Designing a minibinder against an AraC family transcriptional regulator

The target is an AraC family transcriptional regulator from Cytophagales, possibly a single domain of it.

Target sequence: MGRTNPLNAKVKEVAGCSTTAHINERLLAEAKLLLTHTDWPIADIADRLGFEYTSYFTSFFKKHTATTPLAFRRAPLAVAMVLSCLPLTGRANSG

Starting binder: PSRLTRLIRTLRAAIRMVIRHGDLRTLRSVYRMVARKLGEVENAGPPSSPRAAAERRQTIRTLRRILRALRRRIRRLEREERRANQ

Co-folded model of the target and the binder:
């Protein structure tokens, strides 16, 4: 089972809302930050977020975003790569 | 389909994922990348052939449309962030 860090039942009681949904939102936000701003292997991100197995993290991420962690990380890189491949008429104007 | 058509399809698929799932920091970064490329294409020397001219026009239209979509998403998220902070 994955671990439910950093929030627990006390936070649910104070917040007055679904604790599971609130925890999932925070985990998802942190996952996105790590995927965007680090080069960490997906396994290390999963471990940092408290998932016992990388597959649990991947399933969680896919459930909530409809994409895998790897595809999420690659999407901005794919944009950059495809932009570099778009035709230009020459280098003279690129400075 | 042409190479340009395949590149545009790939670009649009990647952009859709960024718009659907990206946070503000990522959206702004991608916006700047696309805007920079648009400027490079707009400032490129004259096209060498009617085909090159057509491809340039298609590229410009595509990049402009992408920038508008990114800007709309960014503005929506900025508004939502302001509401959450009130």
């Amino acid at each position: 089972m994955g671990r439910t860090n950093p929030l627990n039942a006390k936070v649910k009681e104070v917040a007055g809302c679904s604790t599971t949904a609130h925890i999932n939102e925070r985990l998802l936000a942190e996952a996105k930050l790590l995927l965007t701003h680090t080069d960490w292997p997906i396994a290390d991100i999963a471990d940092r977020l408290g998932f016992e197995y990388t597959s649990y993290f991947t399933s969680f991420f896919k459930k909530h975003t409809a994409t895998t962690p790897l595809a999420f990380r690659r999407a901005p890189l794919a944009v950059a790569m495809v932009l570099s491949c778009l035709p230009l008429t020459g280098r003279a104007n690129s400075g | 389909p042409s190479r340009l058509t395949r590149l545009i399809r790939t670009l649009r698929a990647a952009i859709r994922m960024v718009i659907r799932h990206g946070d503000l920091r990522t959206l702004r970064s991608v916006y700047r990348m696309v805007a920079r490329k648009l400027g490079e294409v707009e400032n490129a020397g004259p096209p060498s052939s009617p085909r090159a001219a057509a491809e340039r026009r298609q590229t410009i239209r595509t990049l402009r449309r992408i920038l508008r979509a990114l800007r709309r998403r960014i503005r929506r998220l900025e508004r939502e962030e302001r509401r959450a902070n009130q």

All structures and binding effects described here come from computation, not from measurement.

1. Q: Neither G22, in a binder loop, nor R75, in its third helix, keeps steady contact with the target. What does G22->H + R75->E do? A: The variant is predicted to bind more tightly and becomes the best design so far. H22 packs against target F72 and P76 and hydrogen-bonds to the F72 backbone, while binder T26 gains contact with P76. E75 makes no steady contact, so H22 is the likelier contributor, though it is not tested alone.

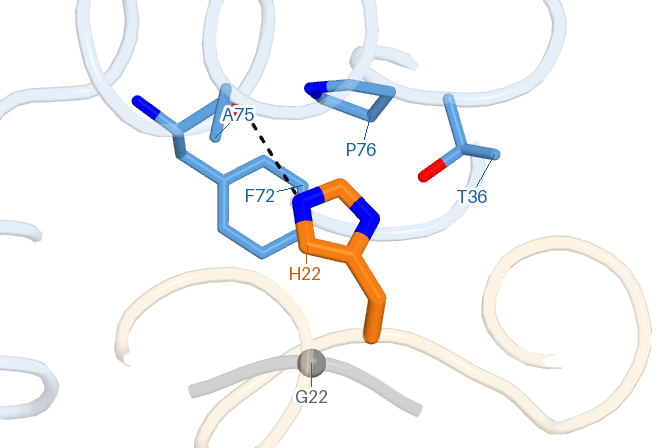
G22->H beside target F72 and P76, with the old side chain in gray, the new one in orange and target residues in blue. In every panel, a dashed line is a polar contact in that particular model; only those that persist from model to model count as bonds in the text.

2. Q: Binder D23 grazes target H37, and A52 grazes target T89. How does D23->V + A52->E fare? A: It comes out far behind in the prediction, with no reliable bound arrangement. Such faint original contacts do not explain the loss.

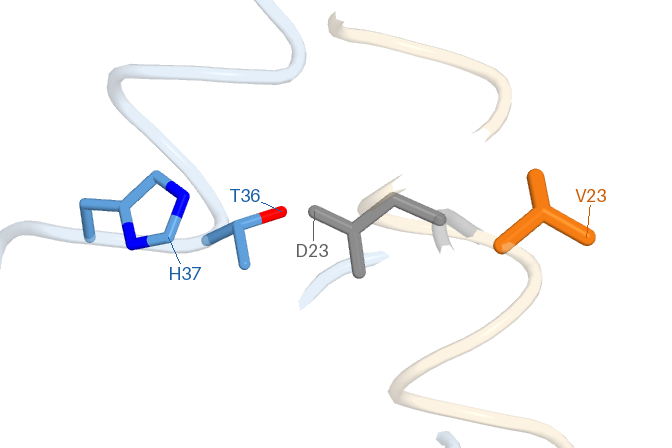
D23->V overlaid on the earlier design's pose, near target T36 and H37.

3. Q: Binder L4 rests on target P87, while E40 and A44 skim target L88 and T89, respectively. What about L4->M + E40->L + A44->F? A: Binding is predicted to weaken. M4 and L40 keep the old contacts, and F44 spreads across target L88 through R91. That loop may be too mobile to reward an aromatic ring, but any of the mutations could be responsible.

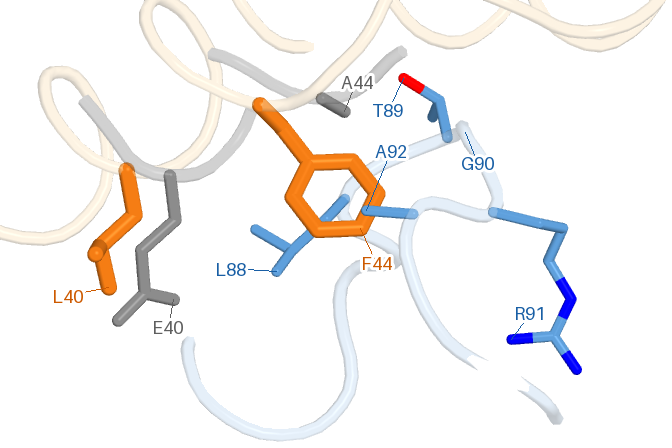
A44->F + E40->L beside target L88 through A92.

4. Q: Binder A14 lightly touches target A75, A78 and V79, H22 holds target F72 and P76, and L63 brushes target L83 and L86. What follows from A14->F + H22->Y + L63->V? A: This variant is predicted to bind more weakly. F14 packs on target A75 and A78, Y22 hydrogen-bonds to the target backbone at F72 and R73, and V63 remains marginal. Binder T10 loses target V82, so the larger rings may shift the helix.

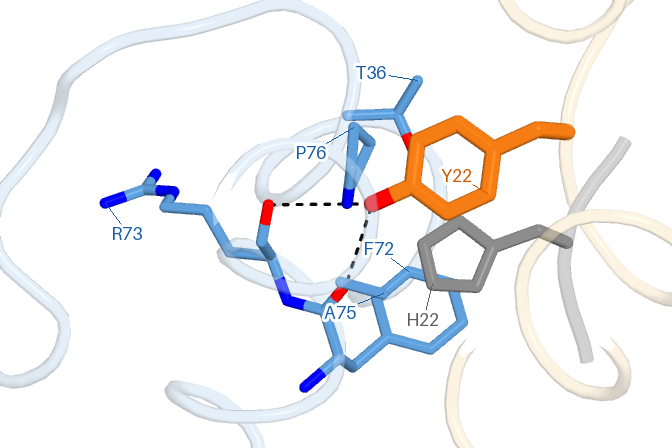
H22->Y among target T36, F72, R73 and P76.

5. Q: M17, in the binder's first helix, lies against target T67 and A75. What happens with M17->I? A: The mutation is predicted to strengthen binding greatly and is carried forward. I17 keeps both contacts and also reaches target A71 and F72. Isoleucine is branched and less flexible than methionine, so it probably fills this largely nonpolar patch with less loss of freedom.

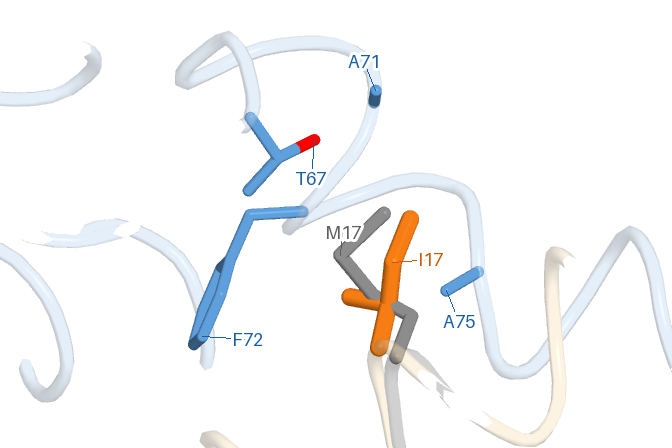
M17->I among target T67, A71, F72 and A75.

6. Q: Binder H21 packs on target T65 and F72 and hydrogen-bonds to the T65 backbone. Binder L4 now just brushes target L86 and P87, and D23 brushes target T36 and H37. Where does L4->H + H21->N + D23->A land? A: It comes out ahead in the prediction and becomes the best design so far. N21 keeps the histidine's contacts and adds a hydrogen bond from its own backbone to target K32. Binder R20 now engages target T65 and A66, although I17 loses target F72. Since H4 and A23 contribute little contact, the new polar network is a plausible cause.

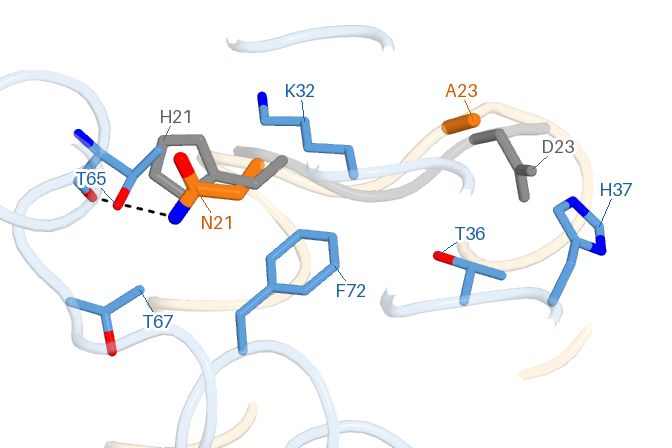
H21->N + D23->A near target K32, H37, T65 and F72.

7. Q: Binder H4 grazes target L86, N21 bonds to target K32 and T65, and H22 to target F72. What does H4->L + N21->H + H22->M do? A: The variant is predicted to bind far more weakly. The bond to K32 disappears, and M22 retains the packing but not the bond to F72. Binder R20 also releases target T65, and V18 releases target P76. Losing these hydrogen bonds together probably loosens this end of the interface.

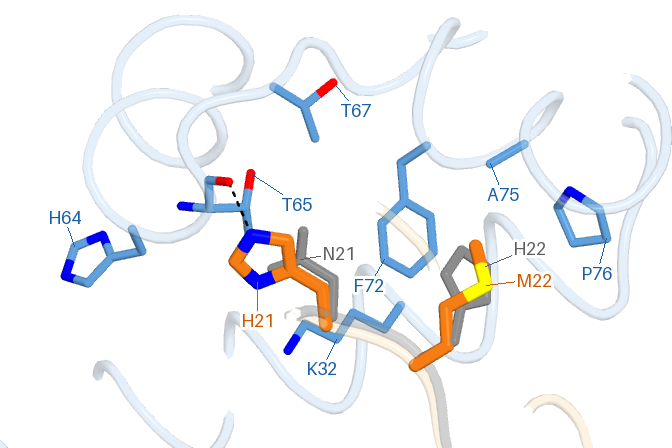
N21->H + H22->M near target K32, T65, F72 and P76.

8. Q: Binder R20 hydrogen-bonds to the backbone of target T65 and packs on T65 and A66. What is the effect of R20->L? A: It is predicted to weaken binding sharply, and no convincing complex emerges. Leucine's side chain cannot donate a hydrogen bond, which suggests that arginine's polar tip and long reach matter here.

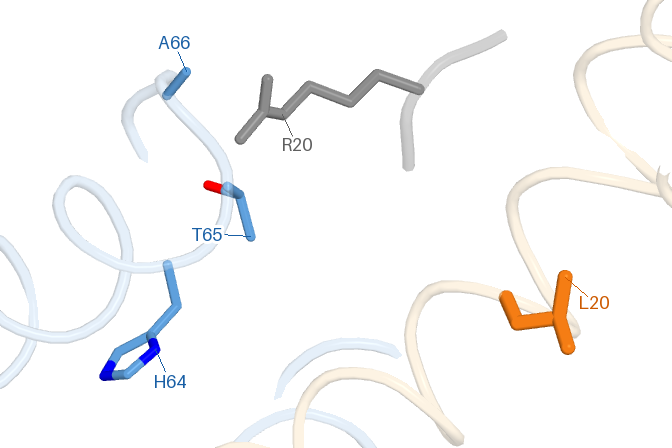
R20->L overlaid on the earlier design's pose, beside target H64, T65 and A66.

9. Q: P46 sits in a binder loop without lasting target contact. What comes of P46->W? A: Predicted binding is about the same, and the mutation is not kept. W46 finds no steady partner either, so its large ring apparently goes unused.

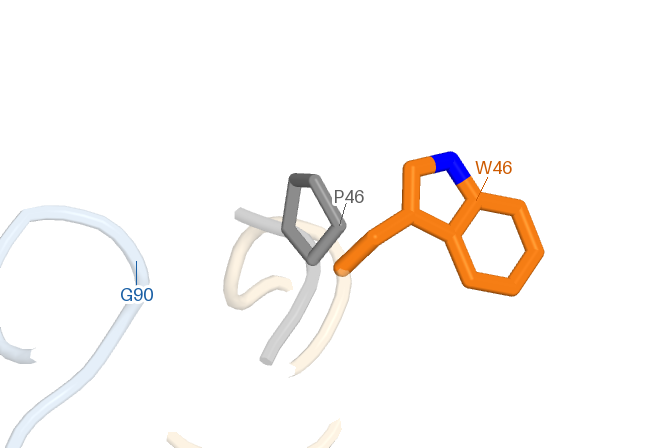
P46->W with target G90.

10. Q: K37, in the binder's second helix, packs on target L83 and L86 and hydrogen-bonds to the backbone of both. How does K37->E fare? A: It falls far behind in the prediction, without a dependable docked structure. Lysine's positive amine suits the backbone carbonyls where the target helix ends. Glutamate cannot donate to those oxygens and is likely repelled.

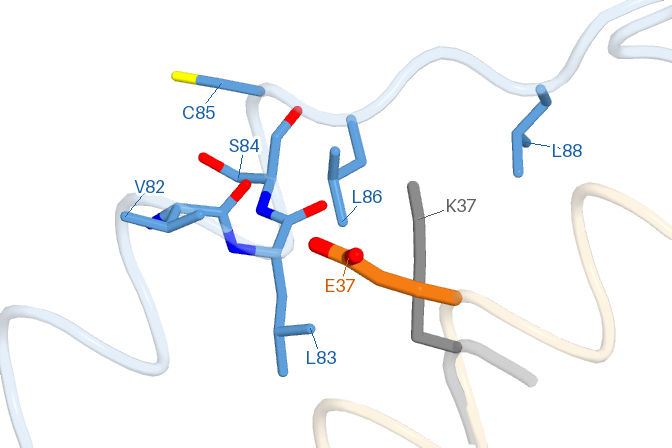
K37->E overlaid on the earlier design's pose, near target L83, C85 and L86.

11. Q: G45, in a binder loop, skims target R91. What about G45->A? A: The prediction is essentially unchanged, so glycine stays. A45 packs on target G90, but a methyl group against this loop seems to add little.

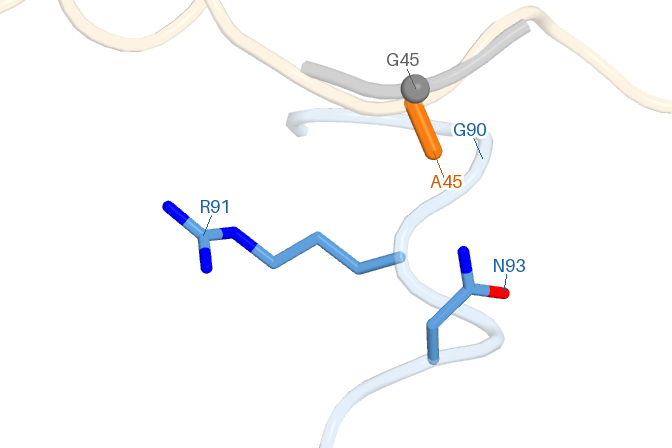
G45->A near target G90, R91 and N93.

12. Q: Binder R3 brushes target C85, L7 packs on target V82, C85 and L86, and V18 on target A75 and P76. What does R3->H + L7->F + V18->A do? A: Binding is predicted to weaken greatly. H3 has no steady contact, F7 keeps only L86, and A18 scarcely reaches A75. Binder A14 also loses target A75, and R20 loses target T65. A gap left by the valine could unsettle the helix, though this variant cannot separate the causes.

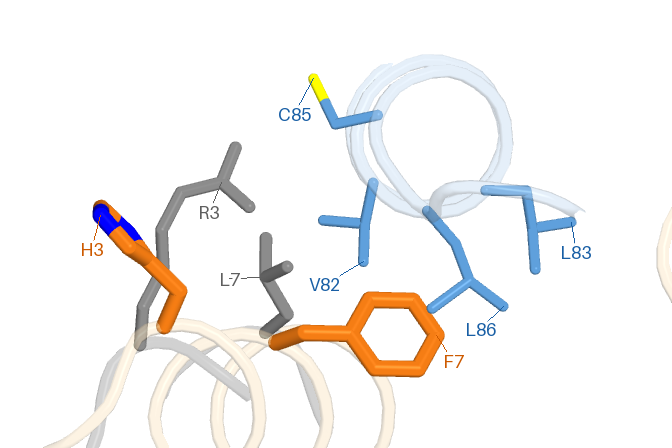
L7->F + R3->H beside target V82, L83, C85 and L86.

13. Q: R56, in the binder's third helix, has no steady target partner. What happens with R56->Y? A: The variant comes out level in the prediction and is set aside. Y56 also stays clear of the target, so this position appears to lie outside the interface.

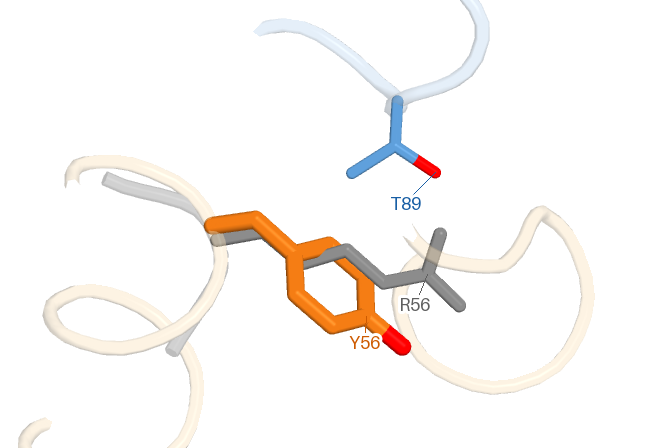
R56->Y with target T89.

14. Q: Binder L7 lies against target V82, C85 and L86. What does L7->F do alone? A: Predicted binding hardly moves, and leucine is retained. F7 gives up V82 but keeps C85 and L86. This shifts suspicion in variant 12 toward V18->A, although R3->H or the combination remains possible.

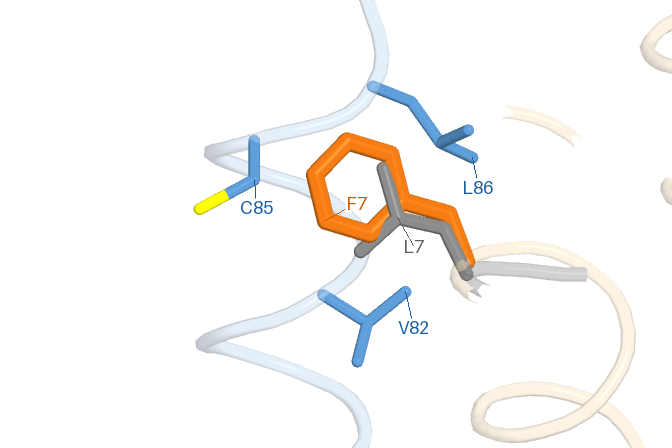
L7->F beside target V82, C85 and L86.

15. Q: Binder N21 bonds to target K32 and T65, while E40 grazes target L88. How does N21->D + E40->I turn out? A: It is predicted to bind much more weakly. D21 gains a hydrogen bond to target T67 but loses those to K32 and T65, and binder R20 loses its packing. I40 has no steady contact. The likely problem is that aspartate lacks asparagine's donor group and puts a negative charge near the target backbone.

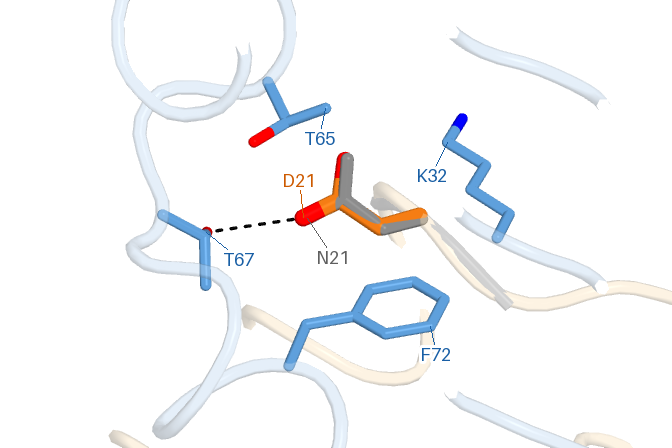
N21->D among target K32, T65, T67 and F72.

16. Q: Returning to binder L7 and its partners, target V82, C85 and L86, what about L7->N? A: The prediction shows no real change, so L7 remains. N7 packs only on V82. With both an aromatic ring and a small amide tolerated, this position probably contributes little.

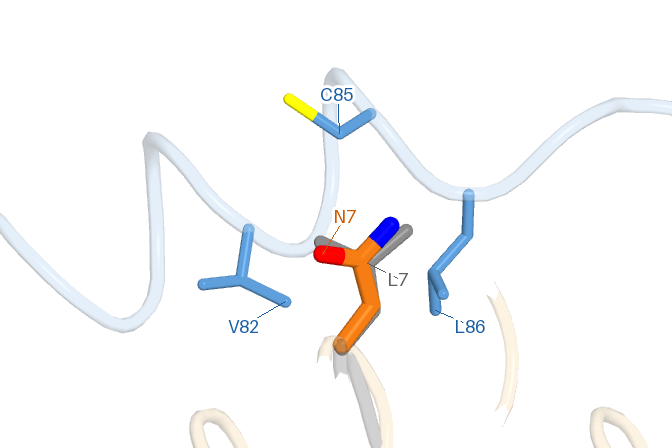
L7->N beside target V82, C85 and L86.

17. Q: Binder I17 packs on target T67 and A75. What follows from I17->A? A: The variant comes out far behind in the prediction. A17 only grazes A75, and binder A14 loses its contact there. Alanine is probably too small for a patch that methionine reaches and isoleucine fits better.

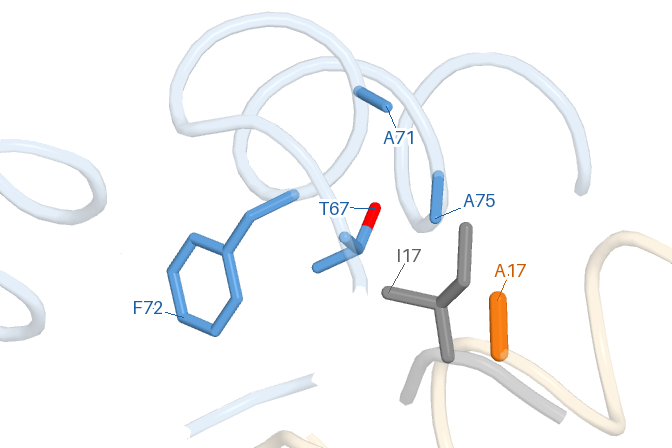
I17->A among target T67, A71, F72 and A75.

18. Q: Binder V18 covers target A75 and P76, and H22 holds target F72 and P76. What does V18->Y + H22->V do? A: It is predicted to weaken binding severely, with no trustworthy placement on the target. Tyrosine may be too bulky for valine's space, and V22 has no side-chain hydrogen-bond donor. Either could account for the loss.

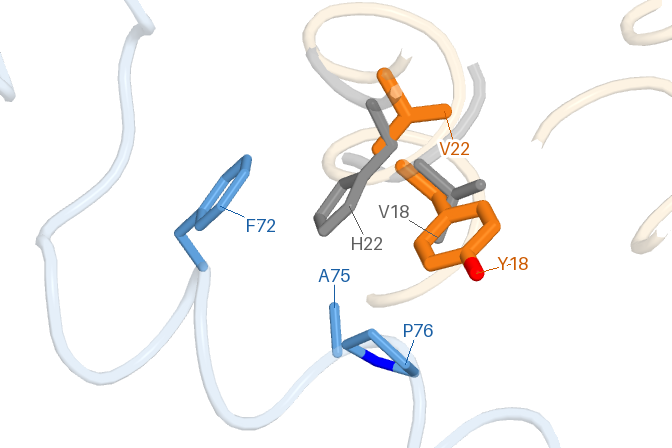
V18->Y + H22->V overlaid on the earlier design's pose, near target F72, A75 and P76.

19. Q: Binder P46 has no steady contact, and L63 just reaches target L83. Where does P46->K + L63->I land? A: It ties in the prediction and is not carried forward. K46 brushes target T89 and I63 makes no steady contact, so both positions appear peripheral.

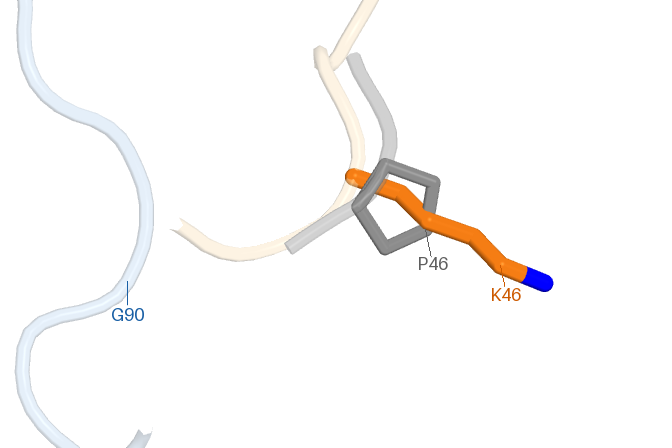
P46->K with target G90.

The best design overall is variant 6, which carries L4->H + M17->I + H21->N + G22->H + D23->A + R75->E. It is predicted to bind far more tightly than the starting binder, with a confidently modelled interface.

Final binder: PSRHTRLIRTLRAAIRIVIRNHALRTLRSVYRMVARKLGEVENAGPPSSPRAAAERRQTIRTLRRILRALRRRIERLEREERRANQ

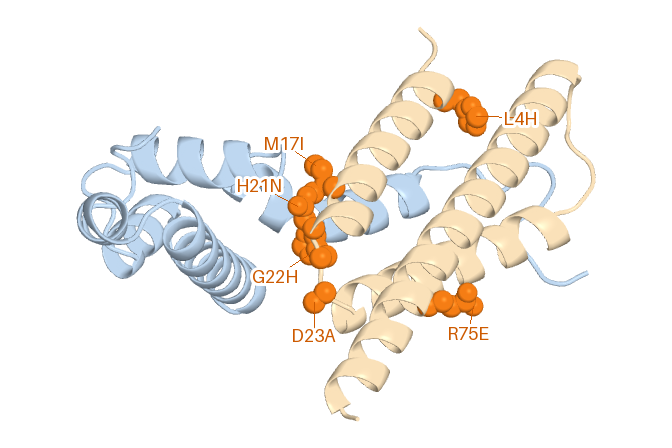
The final complex, with the target in pale blue, the binder in pale orange and side chains that differ from the start as orange spheres.

For this target, the predictions favor nonpolar packing along its helix from A75 to L83, with hydrogen bonds to its backbone at both ends. Binder position 17 does best with branched, hydrophobic isoleucine against target T67 and A75. Valine appears to suit binder position 18, although it is only changed alongside other residues. Binder T10, L11, A14, I15, T26 and M33 complete the packing but are not tested individually.

At one end, the predictions favor hydrogen-bond donors: binder R20 and N21 for target T65, and binder H22 for target F72. The evidence is direct for R20 and comes from combined mutations for the other two. At the other end, they favor positively charged binder K37 against the backbone of target L83 and L86.

They argue against shrinking binder position 17, replacing these donors with nonpolar or acidic side chains and, less certainly, placing large rings at 14 or 18. Binder positions 7, 45, 46 and 56 tolerate the substitutions tried, and extra contact with the target loop from L88 to R91 brings no predicted gain.